The site on this target asked a binder to do two things at once. Part of it was greasy, with tryptophan, leucine, methionine and proline side chains that reward broad nonpolar contact. Beside that lay a cluster of aspartates and glutamates, which favor positive charge or hydrogen-bonding groups and penalize buried negative charge. The target was a minor tail protein from Zitchvirus, possibly only one domain of it; such proteins form part of a phage's tail.

Target sequence: MMTPVTADEIAAFRKAGRGSELWWHAEYGAVPVRDPLPVGAVYLMPWDRAWFDQWGGDWSAAADQINGLLLAQGLIDDPDEADEAERIEP

The starting binder was an antibody Fv, numbered sequentially along each chain.

Starting binder, heavy chain then light chain: VH: EVQLVESGGGLVQPGGSLRLSCAASGFTISFFTMHWVRQAPGKGLEWVASIWLFSGITSYADSVKGRFTISADTSKNTAYLQMNSLRAEDTAVYYCARPIDGGYIPSRYASYFSLGYWGQGTLVTVSS VL: DIQMTQSPSSLSASVGDRVTITCRASQSIKHGLAWYQQKPGKAPKLLIYSASTLQSGVPSRFSGSRSGTDFTLTISSLQPEDFATYYCQQALKAPFTFGQGTKVEIK

Predicted structure:
């Protein structure tokens, strides 16, 4: 089961504040900083104010960047794959 | 405003080593993937390597895997390509490149690897 | 690995001609395709990303389209500055492979 990072999870990451980190897990998606992390969690990035600021509050765009990296590594499937099958019309 | 400047190319014998640098200005390299793309004389473009510094995730073309290492120094806003065990077929102009900026993307995710910004290139010649 | 097969390898055309260049992916890459223009001695320049989205500053005579794994770059009315080599690139997942290139020459 592949779980992309969501805009809501990016917003929560922003709210968690300096010193927090973003991790990702195939079953749980973005994993909050806690101890212990689930087995298989993948470290993605530290909390960085300038990184958040570049998005101007567009957390969907920020999530898209993270998911592009996960997709490029084969960790998630292209979320458009299911949508494209529906659009192709059989 | 966004600029990428490659340096470190030159003439080297087979089996030798070189380190290429890509000095970035106008943006923070940690926020993007950084890429090396090469072009042998008279030939097409070949993707070589990519890195995202925040996570340390790297990817390499099979032709360079085990010989080349992509890295960066965030304090200098500079990416590097360490090239070891060089071969004649590594002769090329080496470009560093960065994806387009974020924002609206009609086909989600894929645009983050479309290379909107390129340096001028640095020539590596591997010859006896 | 995803192979990108680009055709033709070269073509000759006159100013004002409509030019089409095709690129085929060996498996689905959805809309994860970019088109680049390169002139001799210069770095490549991004023209189109996400198969059909025109990069800022690129003239509207350039367009891109997708049908399944087949992608097309079209120049609606060729201009003198458009004589160059064009590359497609799959930009979905590593390795981010390029097509072999298409050289567009003056007839």
């Amino acid at each position: 089961m592949m779980t992309p990072v969501t805009a809501d999870e990016i917003a929560a990451f922003r709210k968690a504040g300096r010193g927090s980190e973003l991790w990702w897990h195939a079953e749980y998606g973005a994993v909050p900083v806690r101890d212990p992390l689930p087995v298989g969690a993948v470290y993605l990035m530290p909390w960085d104010r300038a990184w958040f600021d570049q998005w101007g509050g567009d957390w969907s765009a920020a999530a898209d960047q993270i998911n592009g990296l996960l997709l490029a590594q084969g960790l998630i499937d292209d979320p458009d794959e299911a949508d494209e099958a529906e659009r192709i019309e059989p | 405003e966004v600029q990428l400047v490659e340096s470190g190319g030159g003439l080297v014998q087979p089996g030798g080593s070189l380190r290429l640098s890509c000095a970035a200005s106008g943006f923070t390299i940690s926020f993007f993937t950084m890429h090396w793309v090469r072009q042998a004389p008279g030939k097409g473009l070949e993707w070589v390597a990519s890195i995202w510094l925040f996570s340390g995730i790297t990817s390499y073309a099979d032709s360079v895997k085990g010989r080349f290492t992509i890295s960066a120094d965030t304090s200098k806003n500079t990416a590097y390509l360490q090239m070891n065990s060089l071969r004649a077929e590594d002769t090329a102009v080496y470009y560093c490149a960065r994806p387009i900026d974020g924002g609206y993307i009609p086909s989600r995710y894929a645009s983050y690897f479309s290379l909107g910004y390129w340096g001028q290139g640095t020539l590596v010649t591997v010859s006896s | 690995d995803i192979q990108m097969t680009q055709s033709p390898s070269s073509l000759s055309a006159s100013v004002g001609d409509r030019v089409t260049i095709t690129c085929r992916a060996s498996q689905s890459i959805k809309h994860g395709l970019a088109w680049y223009q390169q002139k001799p001695g210069k770095a490549p320049k991004l023209l189109i990303y996400s198969a059909s989205t025109l990069q800022s500053g690129v003239p509207s005579r350039f367009s891109g389209s997708r049908s399944g794994t087949d992608f097309t770059l079209t120049i609606s009315s060729l201009q003198p500055e458009d004589f160059a080599t064009y590359y497609c690139q799959q930009a979905l997942k590593a390795p981010f492979t390029f097509g072999q290139g298409t050289k567009v020459e003056i007839k």

On the target, Leu44, Met45, Pro46, Trp51, Trp55, Leu69, Leu71 and Ala72 supplied most of the nonpolar surface, while Asp64, Asp78, Glu81 and Glu84 supplied much of the negative charge. Structures were modelled, and whether each change strengthened, weakened or preserved binding was likewise computed, not measured. Each mutant was compared with the parent, the best design up to that point.

## Heavy-chain F54V + Y109L

Binding was evaluated for heavy-chain F54V + Y109L, which was predicted to hurt binding severely. The parent was kept. In the parent, heavy-chain Phe54 in CDR-H2 lay against target Met45, Pro46, Asp48 and Trp51, and heavy-chain Tyr109 in CDR-H3 covered target Asp64, Asn67, Gly68, Leu71 and Pro79. The mutant gave no dependable placement on the target, so its contacts could not be compared. Both changes removed an aromatic ring, which probably cost nonpolar contact, but the pair did not show which loss mattered more.

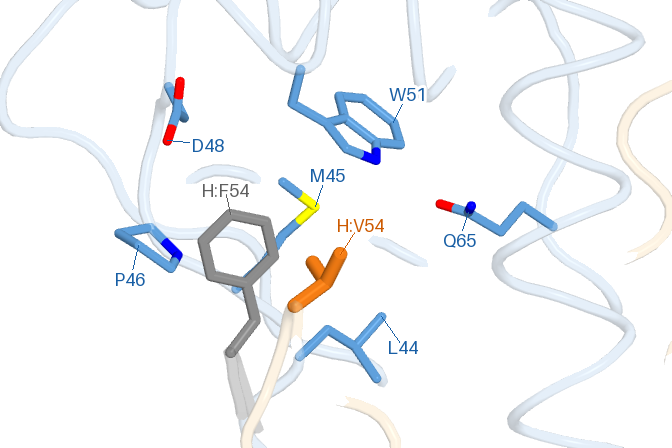
Heavy-chain F54V near target Leu44, Met45, Pro46, Asp48, Trp51 and Gln65, with the old side chain in gray, the new one in orange and the target's residues in blue. Only one of the repeated predictions is pictured each time, with dashes for its possible hydrogen bonds; the text counts only contacts that most of the models share.

## Heavy-chain Y109P

The heavy-chain Y109P mutant was built from the same parent. Toward the target, it was predicted to be neither stronger nor weaker, and it was not carried forward. Tyr109 had touched five target residues; Pro109 made only marginal contact with target Asp78 and Glu81. The binder also shifted. Heavy-chain Phe54 left target Pro46 and Asp48 for Gln65 and Ile66, heavy-chain Phe31 gained target Gln54, and heavy-chain Ser55 lost its backbone hydrogen bond to target Leu44. The new contacts may have offset the lost ones, so Tyr109 did not appear indispensable by itself.

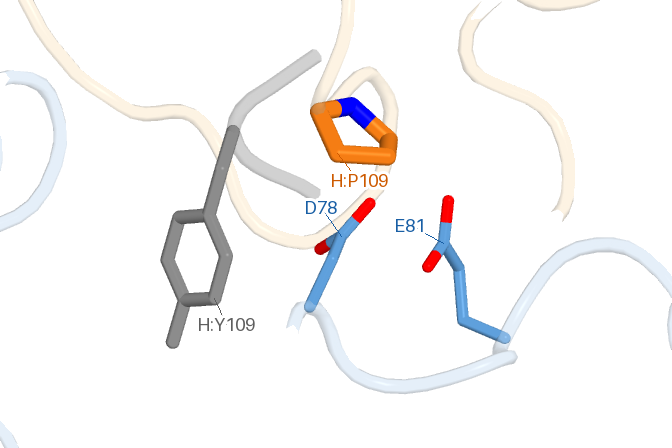
Heavy-chain Y109P near target Asp78 and Glu81, with the old binder laid onto the new pose.

## Heavy-chain Y112Q + light-chain K93W

Consider heavy-chain Y112Q + light-chain K93W, which was predicted to worsen binding; the parent stayed in place. Heavy-chain Tyr112, in CDR-H3, had hydrogen-bonded through its side chain to the backbone of target Ala61 and packed against target Asp64 and Gln65. Light-chain Lys93, in CDR-L3, had rested on target Ala72. The mutant could not be placed reliably. Glutamine is polar but lacks tyrosine's ring, and tryptophan lacks lysine's charge; either difference could have contributed, and the two were not separated.

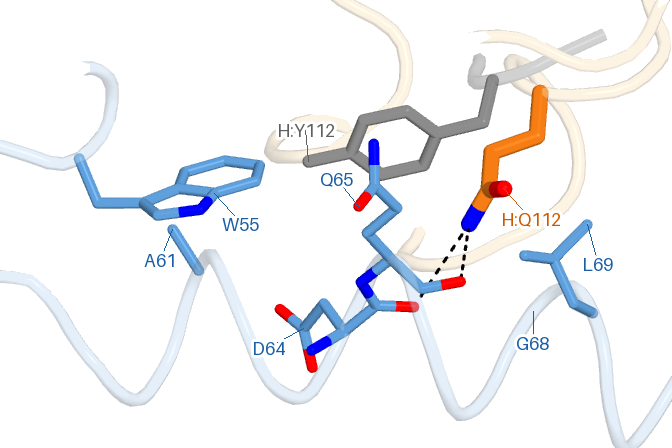
Heavy-chain Y112Q near target Trp55, Ala61, Asp64, Gln65, Gly68 and Leu69.

## Heavy-chain G103R + Y112R

If heavy-chain G103R + Y112R was made, the binder was predicted to bind the target far better, and this mutant became the parent. Heavy-chain Gly103, in CDR-H3, had made only fleeting contact with target Trp55 and Ala61, whereas Arg103 packed against Trp55. Arg112 kept the contacts with target Asp64 and Gln65 but lost the hydrogen bond to Ala61. Elsewhere, light-chain Arg66 exchanged its salt bridge with target Glu84 for one with Glu81, and heavy-chain Arg108 came near the like charge of target Arg87. The likely gain was added positive charge on an acidic site, though the pair did not divide the credit.

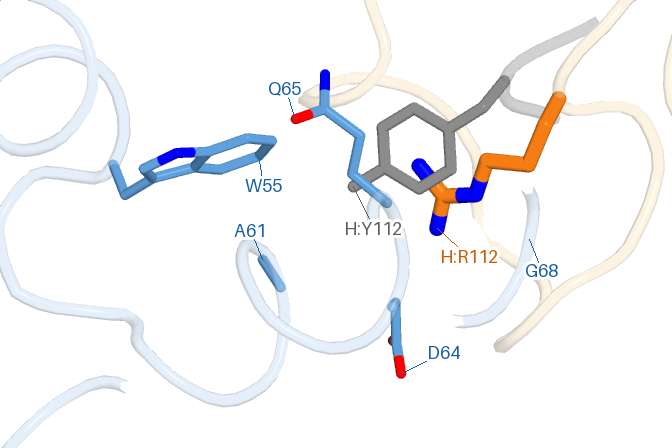
Heavy-chain Y112R near target Trp55, Ala61, Asp64, Gln65 and Gly68.

## Heavy-chain R112Y

When heavy-chain R112Y was introduced into the parent, predicted binding to the target declined, and the change was dropped. It restored the original tyrosine while leaving Arg103 in place. Tyr112 touched the same target residues as Arg112, Asp64 and Gln65. Heavy-chain Arg108 lost its contact with target Asp64, and heavy-chain Phe113 lost target Leu69, although light-chain Lys30 gained a salt bridge with target Asp78. In this parent, losing a positive charge beside Asp64 was the plausible cost.

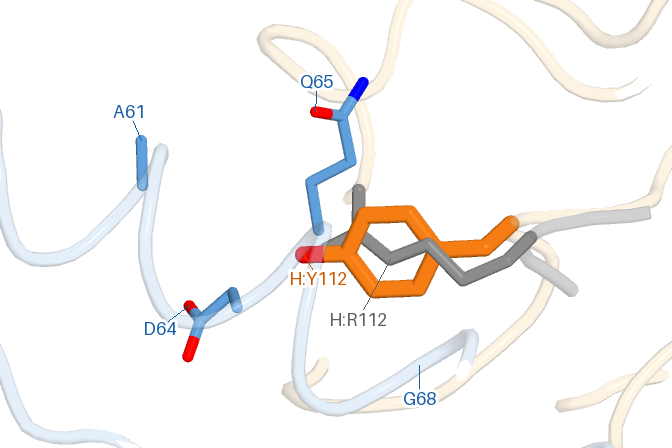
Heavy-chain R112Y near target Ala61, Asp64, Gln65 and Gly68.

## Heavy-chain R103G + light-chain L92R

Evaluated: heavy-chain R103G + light-chain L92R. This mutant was predicted to bind more weakly than the parent, which was retained. Gly103 lost the packing that Arg103 had made on target Trp55. In CDR-L3, light-chain Arg92 still packed against target Leu71, as Leu92 had. The lost contact at position 103 was the clearest visible cost, but an effect of placing a charged side chain against Leu71 could not be excluded.

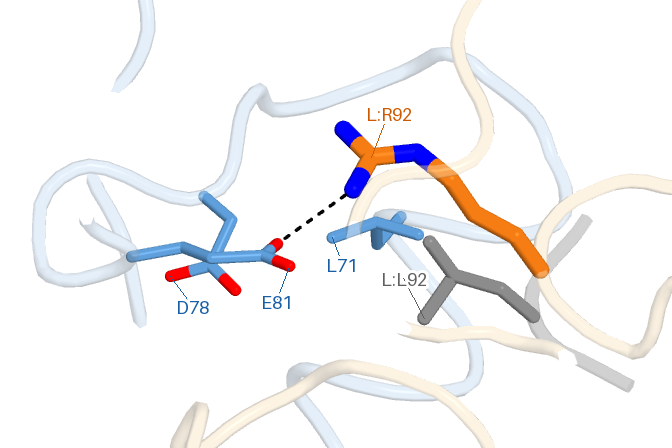
Light-chain L92R near target Leu71, Asp78 and Glu81.

## Heavy-chain Y109W + R112K

Binding was evaluated for heavy-chain Y109W + R112K, which was predicted neither to help nor to hurt; the parent was unchanged. Trp109 kept Tyr109's contacts with target Asp64, Asn67, Leu71 and Pro79, reached Pro4, Ile76 and Asp78 as well, and hydrogen-bonded to Asp64. Lys112 retained Asp64 but not Gln65, and heavy-chain Arg108 lost Asp64. The larger aromatic surface may have been balanced by those losses, while lysine preserved the positive charge at position 112.

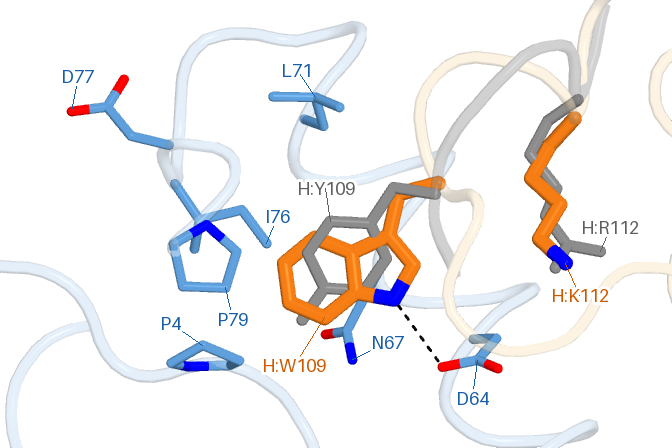
Heavy-chain Y109W + R112K near target Pro4, Asp64, Asn67, Leu71, Ile76, Asp77 and Pro79.

## Heavy-chain Y104I

The heavy-chain Y104I mutant was built from the parent. Toward the target, it was predicted to be the weaker binder, and the parent remained. Neither Tyr104 nor Ile104, both in CDR-H3, held a steady contact with the target. Heavy-chain Phe31 gained target Gln54, and heavy-chain Arg108 moved away from the like charge of target Arg87. Neither shift looked harmful, so the contacts did not explain the decline.

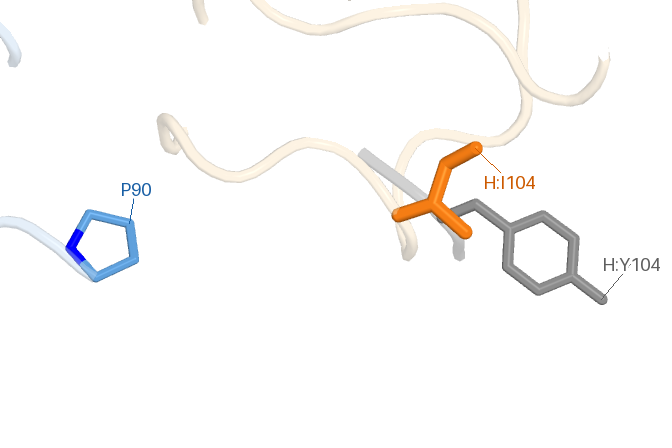
Heavy-chain Y104I near target Pro90.

## Heavy-chain S59G + Y109D

Consider heavy-chain S59G + Y109D, which was predicted to worsen binding greatly and was not carried forward. Heavy-chain Ser59, in CDR-H2, had hydrogen-bonded to target Gln73; Gly59 could not replace that side-chain bond. Asp109 kept none of Tyr109's steady contacts. The binder shifted, with heavy-chain Phe54 leaving target Pro46 and Asp48 for Gln65, and heavy-chain Ser55 losing its backbone bond to target Leu44. Putting a negative charge near an acidic surface was probably unfavorable, but the share due to S59G remained unknown.

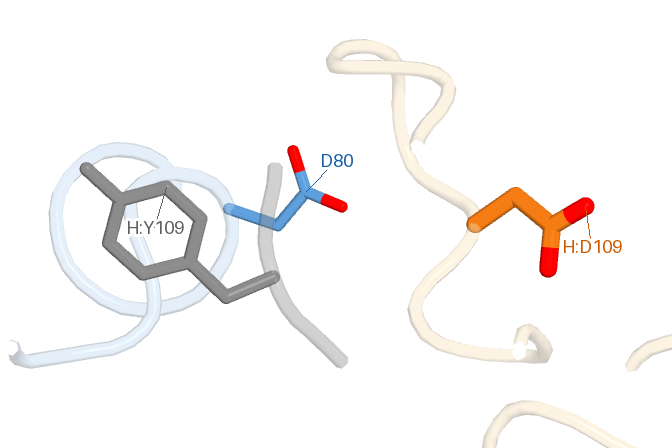
Heavy-chain Y109D near target Asp80, with the old binder laid onto the new pose.

## Heavy-chain T33Y + S111Y + R112Y + light-chain A94V

If heavy-chain T33Y + S111Y + R112Y + light-chain A94V was made, the binder was predicted to bind the target better, and this mutant became the parent. Heavy-chain Tyr33, in CDR-H1, packed against target Leu69 and hydrogen-bonded to Gln73, where Thr33 had made little contact. In CDR-H3, Ser111 had been idle, while Tyr111 covered target Asp64, Asn67, Leu71 and Pro79. Tyr112 exchanged Arg112's contacts with Asp64 and Gln65 for a hydrogen bond to Asp78. Light-chain Val94 kept Ala94's backbone bond to target Ala72. The pose shifted, and heavy-chain Trp52 gained a side-chain hydrogen bond to the backbone of target Leu44. The new tyrosines plausibly helped by adding both aromatic surface and polar groups, but no single change could be credited.

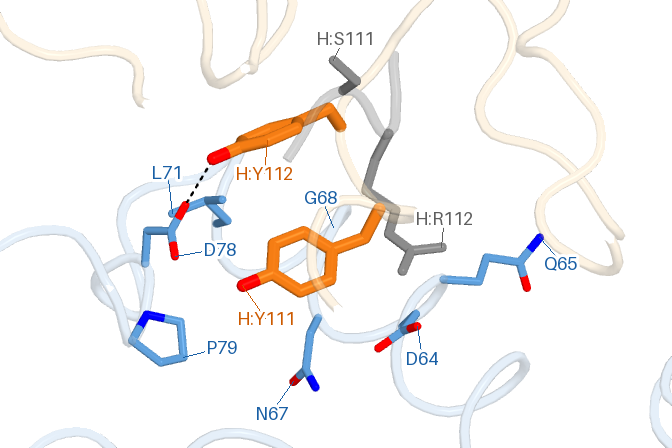
Heavy-chain S111Y + R112Y near target Asp64, Gln65, Asn67, Gly68, Leu71, Asp78 and Pro79, with the old binder laid onto the new pose.

## Heavy-chain Y112K

When heavy-chain Y112K was introduced into the parent, predicted binding to the target declined, and Tyr112 was kept. Lys112 packed against target Asp64 and Gln65 but gave up Tyr112's hydrogen bond to Asp78. Neighboring heavy-chain Ala110 lost target Asp64, and Tyr111 lost Asn67. In this rearranged loop, added positive charge apparently did not repay the lost contacts.

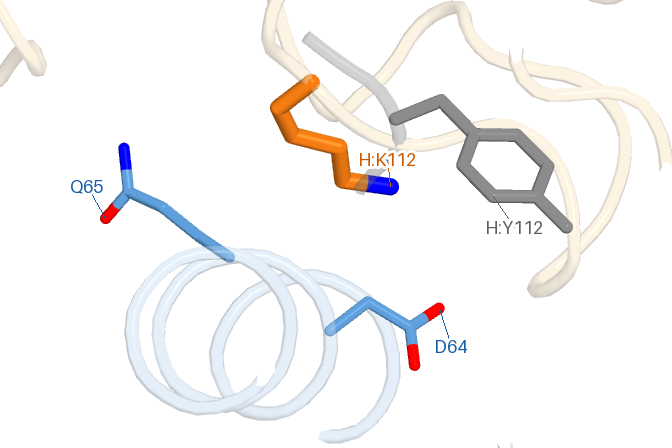
Heavy-chain Y112K near target Asp64 and Gln65, with the old binder laid onto the new pose.

## Heavy-chain W52G + Y111F

Evaluated: heavy-chain W52G + Y111F. This mutant was predicted to bind far more weakly than the parent, which was retained. Heavy-chain Trp52, in CDR-H2, had packed against target Gln65, Ile66 and Leu69 while hydrogen-bonding to the backbone of Leu44. Tyr111 had covered Asp64, Asn67, Leu71 and Pro79. No trustworthy placement emerged for the mutant. Glycine removed an entire aromatic side chain, whereas phenylalanine removed only a hydroxyl, so W52G was the likelier source of the loss, though this was not isolated.

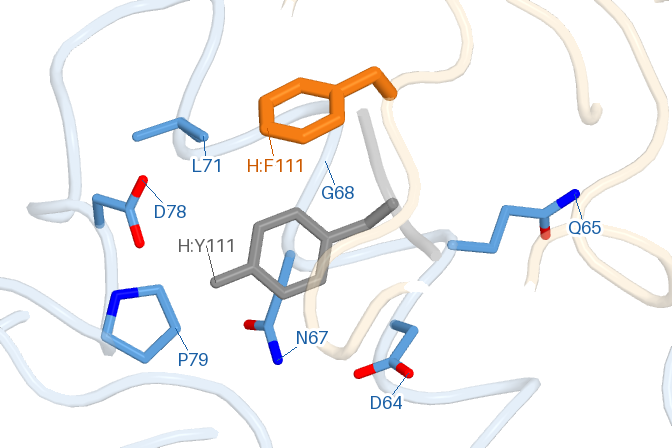
Heavy-chain Y111F near target Asp64, Gln65, Asn67, Gly68, Leu71, Asp78 and Pro79.

## Heavy-chain F54R + S107T

Binding was evaluated for heavy-chain F54R + S107T, which was predicted to hurt binding; the parent stayed. Arg54 formed a salt bridge with target Asp48 and still packed against Met45 and Trp51, but lost Phe54's contact with Pro46. In CDR-H3, Ser107 had grazed target Asp64, and Thr107 grazed Glu86 instead. Heavy-chain Tyr111 also lost target Asn67 and Leu71. The new charge pair seemingly did not compensate for the lost aromatic ring, although S107T might have contributed.

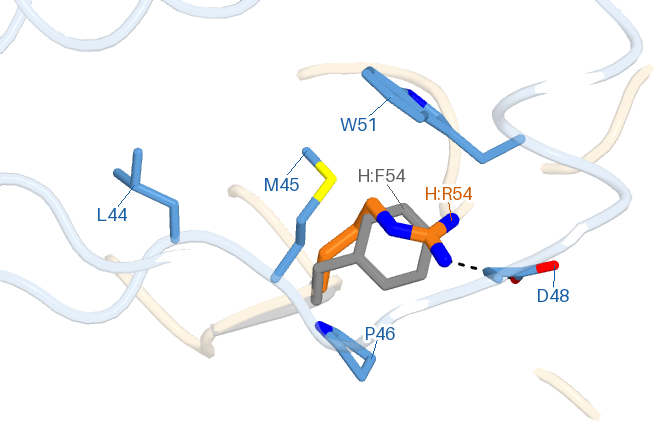
Heavy-chain F54R near target Leu44, Met45, Pro46, Asp48 and Trp51.

## Light-chain K93R

The light-chain K93R mutant was built from the parent. Toward the target, it was predicted to be neither stronger nor weaker, and it was not adopted. Arg93 kept Lys93's contact with target Ala72 and added a salt bridge with Asp78. Because both side chains were positively charged, the exchange probably changed little in overall character.

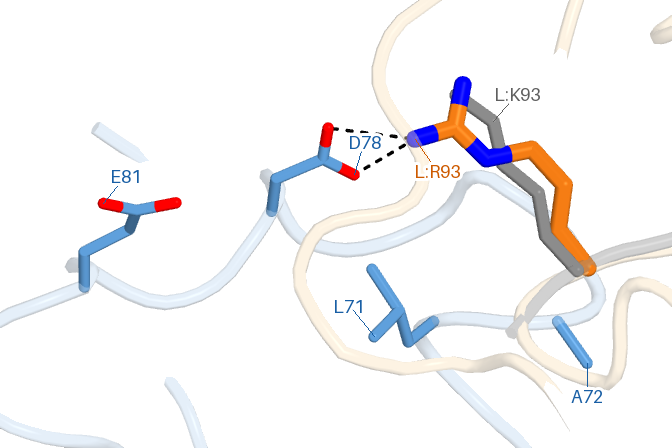
Light-chain K93R near target Leu71, Ala72, Asp78 and Glu81.

## Heavy-chain G102P

Consider heavy-chain G102P, which was predicted to improve binding and was carried forward. Gly102, in CDR-H3, had only brushed target Trp55 and Ala61; Pro102 packed against Trp55. Heavy-chain Arg103 gained target Ala61, and Tyr111 gained Gln65 while losing Asn67 and Leu71. Heavy-chain Ala110 also lost Asp64. The added nonpolar surface beside Trp55 probably outweighed those losses.

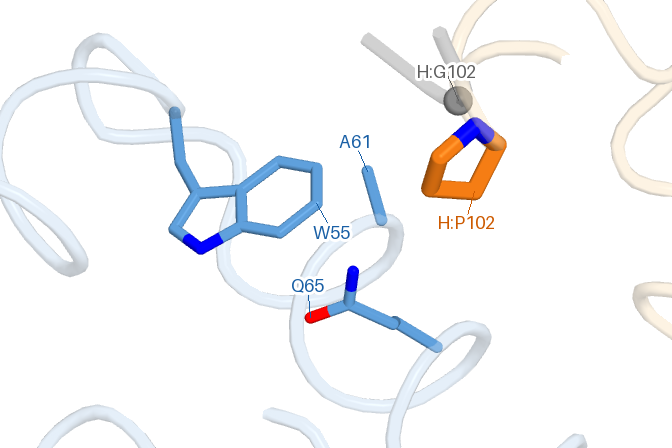
Heavy-chain G102P near target Trp55, Ala61 and Gln65.

## The final design

The G102P mutant was the overall best, predicted to bind far better than the starting design. It differed from that design by heavy-chain T33Y, G102P, G103R and S111Y and light-chain A94V; heavy-chain position 112 had returned to tyrosine.

Final binder, heavy chain then light chain: VH: EVQLVESGGGLVQPGGSLRLSCAASGFTISFFYMHWVRQAPGKGLEWVASIWLFSGITSYADSVKGRFTISADTSKNTAYLQMNSLRAEDTAVYYCARPIDPRYIPSRYAYYFSLGYWGQGTLVTVSS VL: DIQMTQSPSSLSASVGDRVTITCRASQSIKHGLAWYQQKPGKAPKLLIYSASTLQSGVPSRFSGSRSGTDFTLTISSLQPEDFATYYCQQALKVPFTFGQGTKVEIK

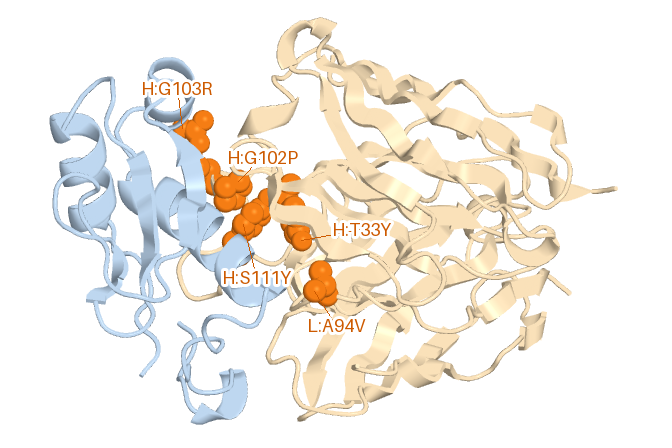
The whole final complex, with the target in pale blue, the binder in pale orange and the side chains that differ from the start as orange spheres.

## What this target wants from a binder

The predictions favored a broad aromatic and nonpolar footprint, with polar or positive groups facing the acidic patch. In the heavy chain, Phe54 suited the pocket formed by target Met45, Pro46, Asp48 and Trp51; valine and arginine fared worse there, though each was tested alongside another change. Trp52 also appeared important, with the same caveat. Tyr33 and Tyr111 arrived together in a favorable combination, so their separate values remained uncertain.

Around target Trp55, Pro102 was favored in a direct test, and Arg103 was supported by paired changes. Position 109 tolerated proline and, in a pair, tryptophan; aspartate there was a poor prospect. Position 112 depended on its surroundings: arginine was preferred over tyrosine in the earlier loop, but tyrosine over lysine once Tyr33 and Tyr111 were present. Tyr104 was worth keeping even though its role was unexplained.

In the light chain, lysine and arginine were equivalent at position 93, while an arginine at position 92 was doubtful. The predictions advised against trimming large aromatic side chains, placing negative charge near the acidic patch, or assuming that a new salt bridge would repay lost packing.